# A Nanobody Interface on the Helix and Proline-Rich Edge of a Putative Aldolase

The surface covered by the binder is a ridge with two flanks. The ridge is the end of a helix bearing leucines, an alanine, a glutamate, a lysine and a histidine. On one flank lies a loop near the chain's amino terminus, and on the other an extended stretch rich in proline. The target is a putative aldolase from Pseudomonadota, and the chain shown may be only one of its domains. The binder is a nanobody, which meets this surface with three loops (CDR1 to CDR3) and a little framework.

No laboratory measurement supports the structures or the binding outcomes below; both are computed.

Target, putative aldolase: MDDAGAELLPAATPCFVMKVGHVPLVPYHRPGDPLAADLVAQTITRYGQQGTPIRAVMLSRLGPNVWHDSPAAAMATLEELEETAKLVHLSPTPPEPLTESQINDLRQTFGARW

Starting nanobody: QVQLQESGGGLVQPGGSLRLSCAASGSVDSGISRGWYRQTPGNQRELVATIFFYGSLLYADSLKGRFTISRENAENTVYLQMNSLKPEDTAIYYCKYVSGIGLPELEYYWGQGTQVTVSS

Here is the predicted structure of the unmutated complex.
Amino acid sequence: MDDAGAELLPAATPCFVMKVGHVPLVPYHRPGDPLAADLVAQTITRYGQQGTPIRAVMLSRLGPNVWHDSPAAAMATLEELEETAKLVHLSPTPPEPLTESQINDLRQTFGARW
Amino acid sequence: QVQLQESGGGLVQPGGSLRLSCAASGSVDSGISRGWYRQTPGNQRELVATIFFYGSLLYADSLKGRFTISRENAENTVYLQMNSLKPEDTAIYYCKYVSGIGLPELEYYWGQGTQVTVSS
């Protein structure tokens, strides 16, 4: 039921917050299911209305779906997502998410959309 | 809650092979990554191999080519195929599962470990 809290990763690093942003989770749907496309469209609209536009969603069990102004920029976004997952796995303890104060600093200094 | 069970360890001669399994149960499918670490007495756990939710693999440099991580699509199980085993591979091998999909915080889950002994 908690759609608002269903995201792939928390605010794990400043680079993730700035370069990728929120990555909502879309529940599993079979490949080609039109309901998945509808949910993705609704999710994009919702995050845009909140002022935190997204560049990716995670389609549960299918993988991330990433977009940008160009294929090269979309690949860079995916690479940052993958580097964040790697850092999270390799850290000796689970990284604590950035605090709201730290995120606010990224918004004010760098224009992060979080 | 995710529970991990390793299996497949044991005693093997140098040059031999073993295949380790890590079965996950509980609230699975929220995993960012699943992998293997190993530990010898008096040392920290060290990375062996990891598979990420997007399919990419990561290996410790010294082990690439001898060890292979894989997963079963229909099961919550990852495997570590260990070939050309050497006495220095003797260790307790732990499965690690990193969860956090849909949660406000990340969580690590570890198995209890399986002993691999390569007798010289």
């Amino acid at each position: 039921m908690d759609d608002a809290g269903a995201e792939l990763l928390p605010a794990a690093t400043p680079c993730f917050v700035m370069k990728v942003g929120h990555v909502p989770l879309v529940p599993y749907h079979r490949p080609g299911d039109p309901l998945a496309a509808d949910l993705v469209a609704q999710t994009i609209t919702r995050y845009g209305q909140q002022g935190t536009p997204i560049r990716a969603v995670m389609l549960s069990r299918l993988g991330p779906n990433v977009w940008h102004d160009s294929p090269a920029a979309a690949m860079a976004t995916l690479e940052e997502l993958e580097e964040t997952a790697k850092l999270v796995h390799l850290s000796p303890t689970p990284p604590e998410p950035l605090t709201e104060s730290q995120i606010n600093d990224l918004r004010q200094t760098f224009g992060a959309r979080w | 809650q995710v529970q991990l069970q390793e299996s497949g360890g044991g005693l093997v001669q140098p040059g031999g092979s073993l295949r380790l399994s890590c079965a996950a149960s509980g609230s699975v499918d929220s995993g960012i990554s699943r992998g293997w670490y190993r530990q010898t007495p008096g040392n920290q756990r060290e990375l062996v191999a990891t598979i990420f939710f997007y399919g990419s693999l990561l290996y410790a440099d010294s082990l690439k080519g001898r060890f292979t991580i894989s997963r079963e699509n229909a099961e919550n199980t990852v495997y570590l195929q260990m070939n050309s085993l050497k006495p220095e591979d003797t260790a307790i091998y732990y499965c690690k599962y990193v969860s956090g999909i849909g949660l406000p915080e990340l969580e690590y889950y570890w198995g209890q470990g399986t002993q691999v002994t390569v007798s010289s």

Residue numbers count straight along each chain, not by an antibody scheme. In the starting model, the binder's Ser33 and Thr50 hydrogen-bond to the target's His89, Asp29 forms a salt bridge with Arg61, and Phe53 sits among Leu8, Met58, Pro64 and Ala85. Tyr108 reaches the proline-rich stretch. Each trial is compared with the reference, the best design so far.

## The three loops over the helix

Trial 1 combines serine 30 to asparagine (CDR1), phenylalanine 52 to leucine (CDR2) and glycine 100 to serine (CDR3). Ser30 has no steady partner, Phe52 lies against the target's Ala85, Lys86 and His89, and Gly100 only grazes Glu7 and Leu8. The trio is predicted to stabilize the complex, and it becomes the reference. In the model, Asn30 hydrogen-bonds to Ser60 and rests on Leu25, Ser100 hydrogen-bonds to the backbone of Glu7 and Leu8, and Leu52 keeps only Lys86. The new polar contacts may outweigh the lost ring, though the edits are not separated.

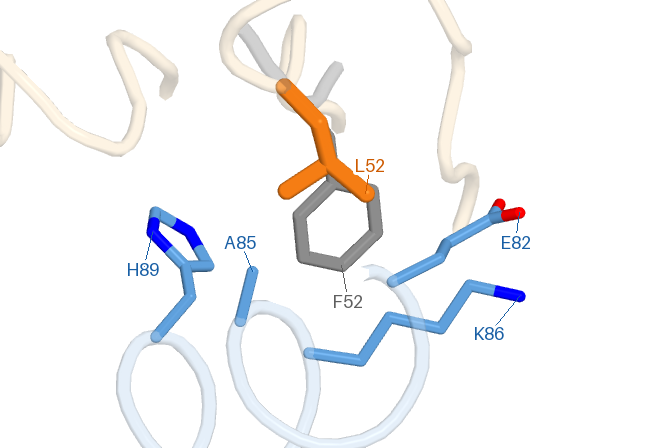
Phenylalanine 52 to leucine, with the old side chain gray, the new one orange, and the target's Glu82, Ala85, Lys86 and His89 blue. Dashes in these pictures mark polar contacts in a single prediction; some don't hold up in repeat predictions, and the text doesn't count them.

## The third loop along the proline-rich stretch

Trial 2 joins serine 33 to leucine, leucine 103 to glutamine and tyrosine 108 to tryptophan. Ser33 hydrogen-bonds to His89, and Leu103 touches Glu7. Tyr108 hydrogen-bonds to the backbone of Val88, Ser91 and Thr93 and lies against Ser91, Thr93 and Pro94. Together, the edits are expected to lower affinity for the target severely, so the reference stands. The model finds no placement it trusts, leaving no new contacts to read. One likely factor is that leucine cannot replace serine's hydrogen bond to His89.

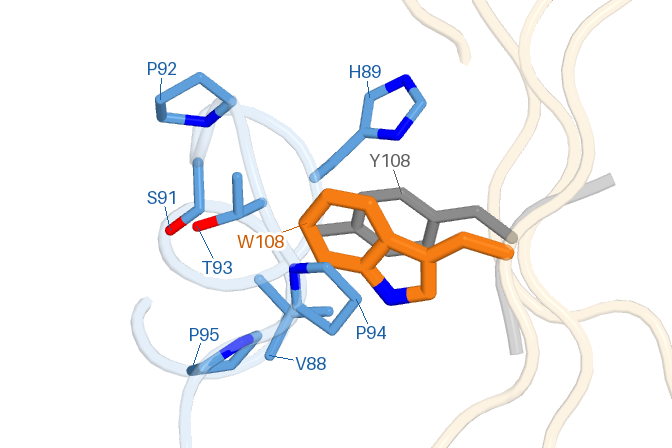
Tyrosine 108 to tryptophan, near the target's Val88, His89, Ser91, Pro92, Thr93, Pro94 and Pro95.

Trial 3 pairs leucine 106 to isoleucine with tyrosine 108 to leucine. Leu106 fills a greasy spot formed by Pro10, Val88 and Pro95, while Tyr108 holds the contacts just described. Per the model, binding relative to the reference moves sharply downward, and the pair is dropped. Again the pose is too uncertain to interpret. The loss of an aromatic ring at position 108 is a plausible cause, since leucine offers the prolines no flat face.

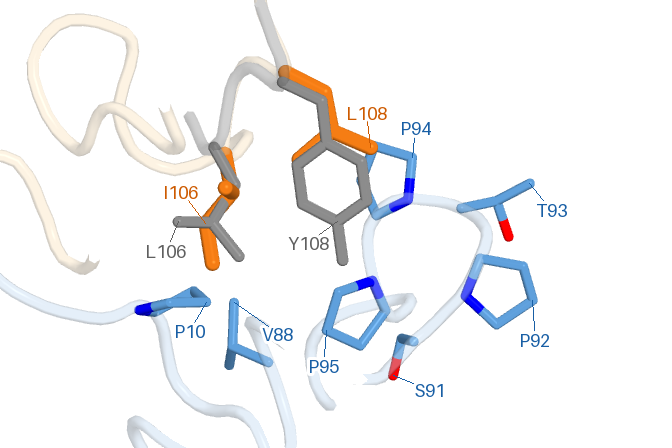
Tyrosine 108 to leucine and leucine 106 to isoleucine, near the target's Pro10, Val88, Ser91, Pro92, Thr93, Pro94 and Pro95.

Trial 4 pairs leucine 106 to threonine with tyrosine 108 to phenylalanine, at the same two sites and from the same contacts. The pair is predicted to leave the complex about as stable as before, and the reference is retained. Phe108 still lies against Ser91, Thr93 and Pro94 without the tyrosine's hydrogen bonds, while Thr106 makes only glancing contacts. The retained ring probably preserves much of what this site needs.

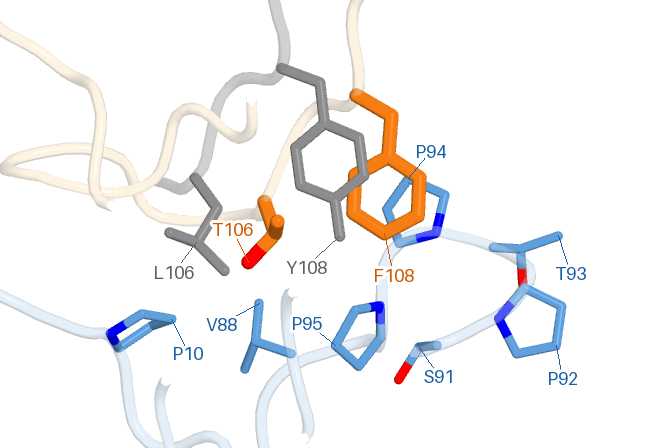
Tyrosine 108 to phenylalanine and leucine 106 to threonine, near the target's Pro10, Val88, Ser91, Pro92, Thr93, Pro94 and Pro95.

## The first loop and the amino-terminal segment

Trial 5 changes asparagine 30 to tyrosine and serine 100 to phenylalanine. Asn30 hydrogen-bonds to Ser60 and rests on Leu25; Ser100 hydrogen-bonds to the backbone of Glu7 and Leu8. The double edit is expected to lower affinity for the target by a wide margin and is not kept. No reliable pose emerges. Both replacements are much larger than the residues they displace, so crowding is a reasonable suspicion.

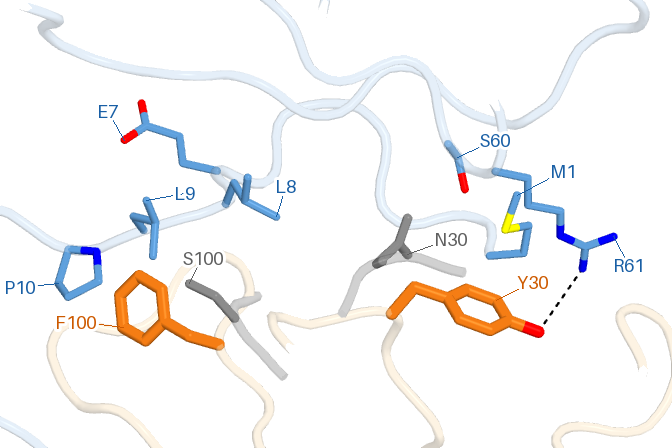
Serine 100 to phenylalanine and asparagine 30 to tyrosine, near the target's Met1, Glu7, Leu8, Leu9, Pro10, Ser60 and Arg61.

Trial 6 brings together glycine 31 to aspartate, serine 33 to arginine and proline 104 to serine. Gly31 brushes Leu8, Ser33 hydrogen-bonds to His89, and Pro104 skims Pro10 and Pro97. Per the model, binding moves far downward, and the reference is unchanged. The interface cannot be placed with confidence. Arginine is a large, charged substitute for a small serine beside His89, which may contribute.

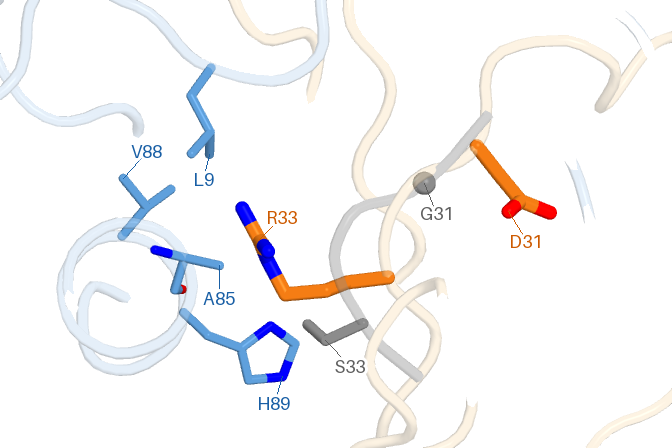
Serine 33 to arginine and glycine 31 to aspartate, near the target's Leu9, Ala85, Val88 and His89.

Trial 7 makes a single edit, glycine 31 to isoleucine, where glycine only brushes Leu8. It is predicted to stabilize the complex and is carried forward. Ile31 itself merely grazes Met58. Elsewhere, Phe53 gains contact with Glu82, Leu58 with Lys86 and Pro104 with Pro10, while Tyr54 moves off Glu82. The benefit belongs to this edit, but its own contacts do not explain it.

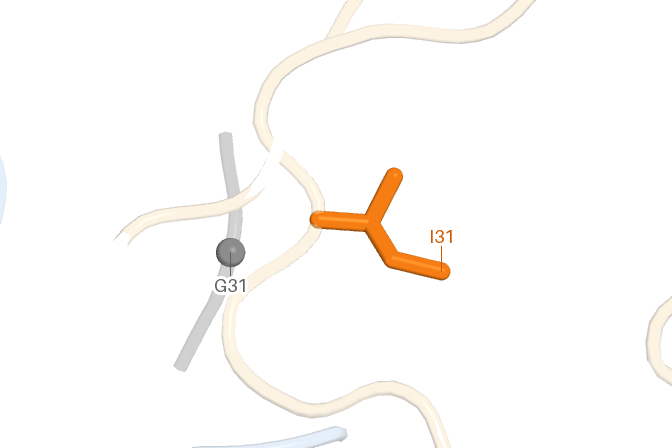
Glycine 31 to isoleucine, with no target residue close enough to be drawn.

## The second loop and histidine 89

Trial 8 changes phenylalanine 53 to tryptophan and serine 100 to leucine. Phe53 is surrounded by Leu8, Pro64, Leu81, Glu82 and Ala85, and Ser100 hydrogen-bonds to the backbone of Glu7 and Leu8. The pair is expected to lower affinity for the target drastically and is set aside. The new contacts cannot be resolved. Leucine's inability to make serine's hydrogen bonds is one probable contributor.

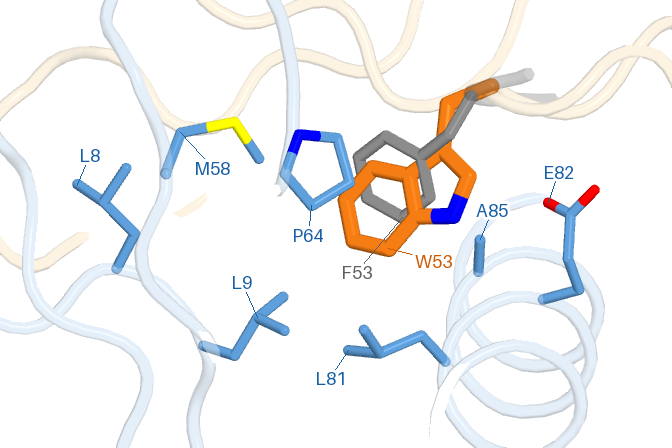
Phenylalanine 53 to tryptophan, near the target's Leu8, Leu9, Met58, Pro64, Leu81, Glu82 and Ala85.

Trial 9 changes glycine 35 to serine and threonine 50 to asparagine. Gly35 comes only marginally near His89, whereas Thr50 hydrogen-bonds to it and lies against it. Per the model, binding relative to the reference moves steeply downward, and neither edit is kept. With no dependable pose, the contacts cannot say which edit matters. Both add bulk near His89, which may be poorly tolerated.

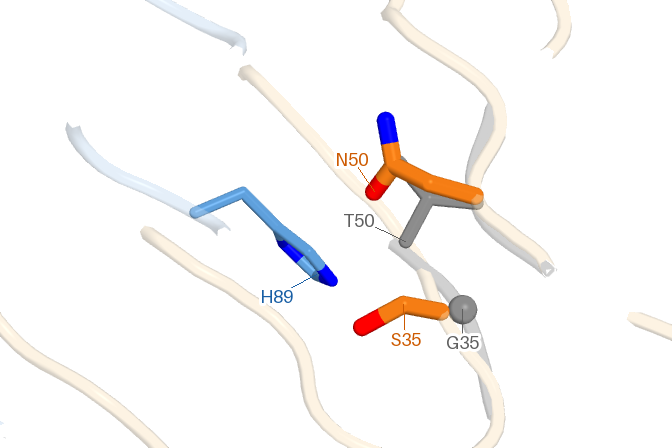
Threonine 50 to asparagine and glycine 35 to serine, with the variant laid onto the earlier design's pose near the target's His89.

## Lysine 86, glutamate 82 and the loop edges

Trial 10 combines isoleucine 32 to threonine, leucine 58 to isoleucine and proline 104 to tyrosine. Ile32 nestles against Leu8, Leu9 and Ala85; Leu58 covers Lys86 and Leu90; Pro104 touches Glu7, Leu9 and Pro10. The set is predicted to destabilize the complex greatly, so the reference holds. Thr32 keeps only Leu8, Ile58 keeps only Lys86, and Tyr104 turns to Trp114. Reduced greasy contact at positions 32 and 58 probably contributes.

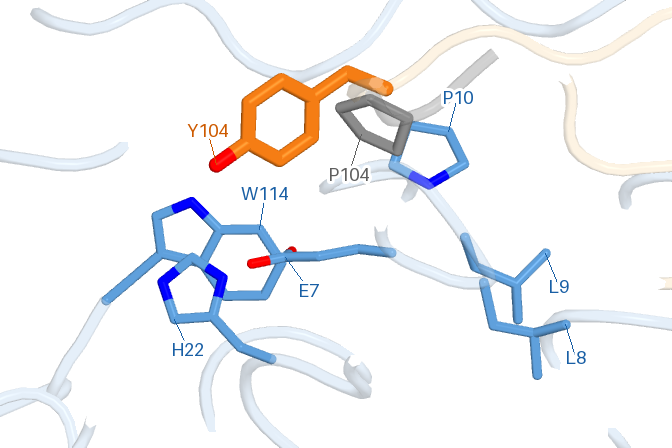
Proline 104 to tyrosine, near the target's Glu7, Leu8, Leu9, Pro10, His22 and Trp114.

Trial 11 tests serine 56 to threonine alone. Ser56 hydrogen-bonds to the target's Glu82. The edit is expected to leave affinity for the target essentially intact, and the reference stays as it was. Thr56 retains that hydrogen bond, and Tyr54 regains contact with Glu82. Both side chains carry a hydroxyl, which likely accounts for the similarity.

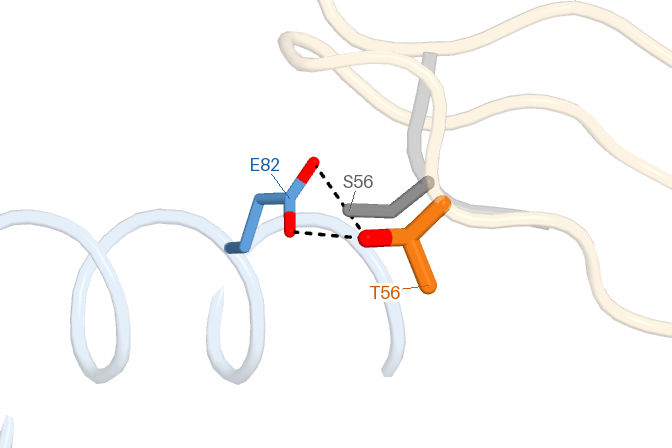
Serine 56 to threonine, near the target's Glu82.

Trial 12 pairs isoleucine 31 to aspartate with arginine 34 to alanine. Ile31 grazes Met58, and Arg34 grazes His89. Per the model, binding moves downward, though less dramatically than in the heaviest losses, and the pair is rejected. Asp31 has no steady partner, and Ala34 still only grazes His89. Asn30 loses its hydrogen bond to Ser60, and Phe53 its contact with Pro64. Placing a charge where a greasy side chain had been may be part of the cause.

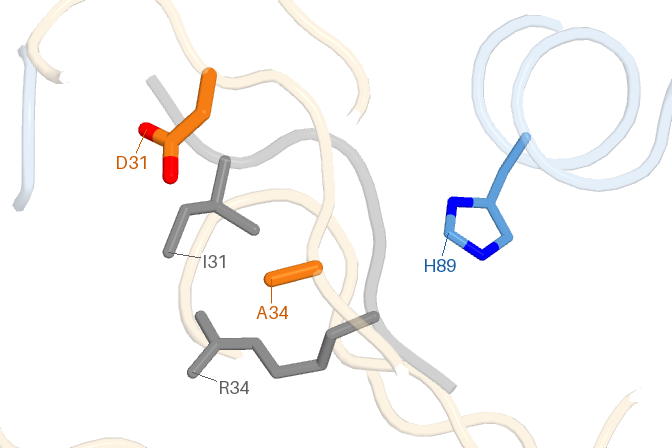
Arginine 34 to alanine and isoleucine 31 to aspartate, near the target's His89.

Trial 13 pairs arginine 34 to methionine with tyrosine 54 to threonine. Arg34 again grazes His89, and Tyr54 lies against Pro64. The pair is predicted to stabilize the complex, and both edits enter the reference. Met34 still makes only a glancing contact, but Thr54 touches and hydrogen-bonds to Glu82. That small polar partner for an acidic residue may help, although the share owed to methionine is unknown.

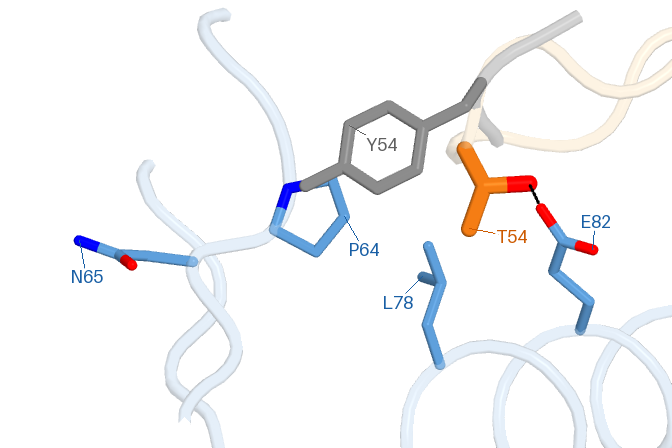
Tyrosine 54 to threonine, near the target's Pro64, Asn65, Leu78 and Glu82.

Trial 14 pairs serine 56 to threonine with serine 99 to proline. Ser56 hydrogen-bonds to Glu82, and Ser99 has no steady partner. Together they are expected to leave affinity for the target roughly where it was, and neither is adopted. Thr56 keeps the hydrogen bond, and Pro99 stays clear of the target. The preserved hydroxyl again fits the result.

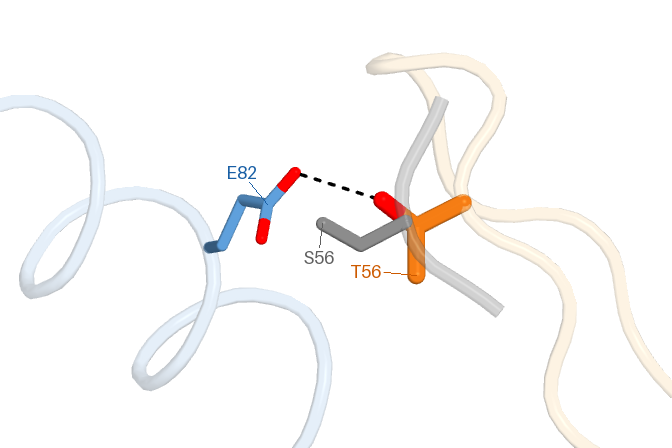
Serine 56 to threonine, near the target's Glu82.

## The hydrophobic pocket and the rim of the third loop

Trial 15 combines phenylalanine 53 to methionine, glycine 102 to methionine and leucine 106 to tyrosine. Phe53 contacts Leu8, Met58, Pro64, Leu81 and Ala85; Gly102 skims Ala6 and Glu7; Leu106 touches Pro10 and Val88. Per the model, binding falls far below the reference, which remains in place. Met53 loses Pro64, and Met102 shifts toward Asp2. Tyr106 actually gains contacts, including a hydrogen bond to the backbone of Pro95, so contact number alone does not explain the loss.

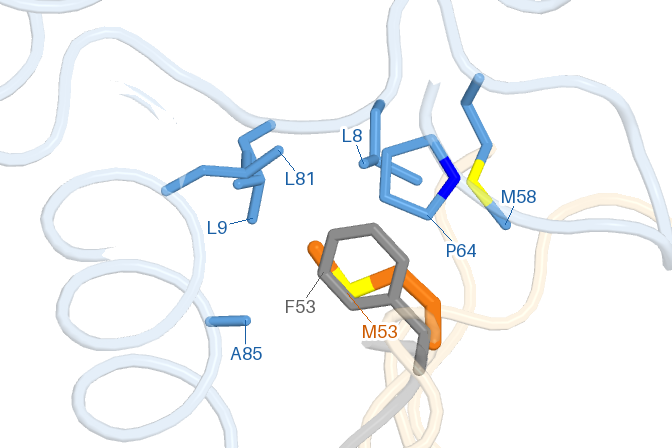
Phenylalanine 53 to methionine, near the target's Leu8, Leu9, Met58, Pro64, Leu81 and Ala85.

Trial 16 pairs serine 99 to proline with proline 104 to glycine. Ser99 has no steady partner, while Pro104 touches Glu7, Leu9 and Pro10. The pair is predicted to stabilize the complex, and both edits are carried forward. Neither Pro99 nor Gly104 holds a steady contact. Ser100 trades its hydrogen bonds to Glu7 and Leu8 for contact with Leu25, and Asn30 now rests on Ser60. These changes do not clearly explain the gain.

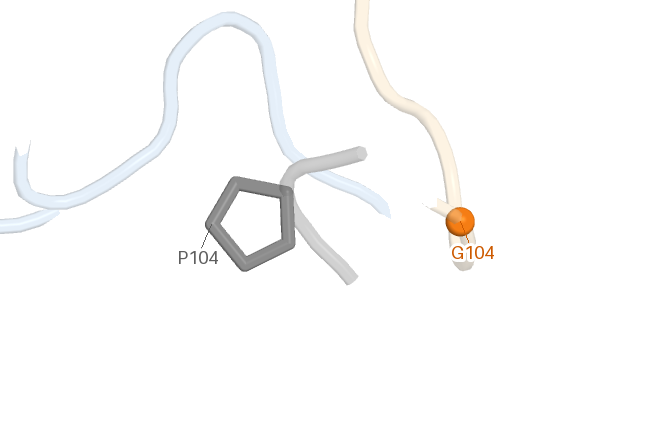
Proline 104 to glycine, with the old binder laid onto the new pose and no target residue close enough to be drawn.

Trial 17 combines leucine 52 to alanine, threonine 54 to asparagine and leucine 58 to phenylalanine. Leu52 covers Ala85 and Lys86, Thr54 touches Pro64 and Glu82 and hydrogen-bonds to the latter, and Leu58 covers Lys86. The set is expected to lower affinity for the target very substantially and is discarded. The binder shifts, all three sites lose their steady contacts, and Tyr37 releases His89. Alanine's small size probably weakens the cover over the helix, but the edits cannot be ranked.

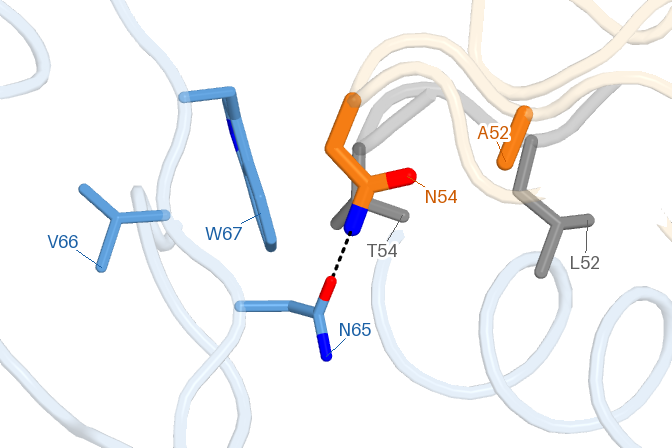
Threonine 54 to asparagine and leucine 52 to alanine, with the old binder laid onto the new pose near the target's Asn65, Val66 and Trp67.

## The assembled interface

The overall best is the design from trial 16, predicted to bind far better than the start. It carries Asn30, Ile31, Met34, Leu52, Thr54, Pro99, Ser100 and Gly104.

Best design: QVQLQESGGGLVQPGGSLRLSCAASGSVDNIISMGWYRQTPGNQRELVATILFTGSLLYADSLKGRFTISRENAENTVYLQMNSLKPEDTAIYYCKYVPSIGLGELEYYWGQGTQVTVSS

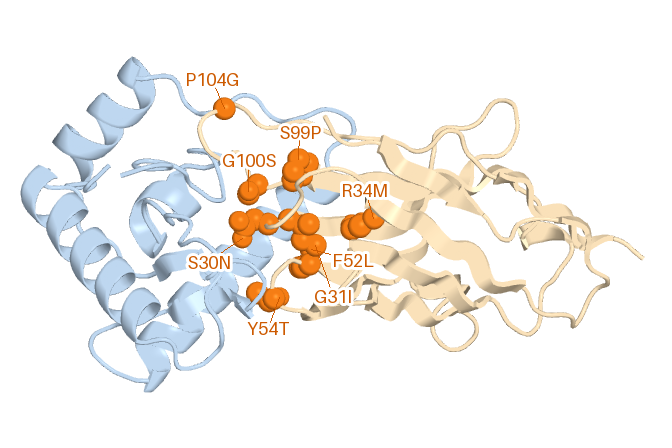
The whole complex, with the target pale blue, the binder pale orange, and the side chains that differ from the start shown as orange spheres.

## What this target wants from a binder

The predictions favor small polar side chains facing His89: Ser33 and Thr50 persist, and every replacement tried there falls in a losing group. Over the helix, they favor compact greasy residues at 32, 52 and 58, with Phe53 in the pocket between Leu8 and Ala85. Hydroxyls at 54 and 56 suit Glu82, and only the serine-to-threonine swap at 56 is shown alone to be neutral.

Along the proline-rich stretch, an aromatic residue at 108 appears useful. Phenylalanine is tolerated alongside Thr106, but tryptophan fails in company, so not every ring is equivalent. Position 106 remains unresolved. Near the amino-terminal loop, Asn30 and Ser100 look preferable to bulky substitutes, and Asp29 keeps its salt bridge with Arg61 in the best design.

Isoleucine at 31 is the clearest single gain, while aspartate there appears only in losing groups. Glycine at 104 looks promising, but it arrived with Pro99. The main things to avoid are bulk or charge beside His89, large side chains at 30 and 100, and loss of greasy cover over the helix. Most of these warnings come from combined edits and remain tentative until each change is tested alone.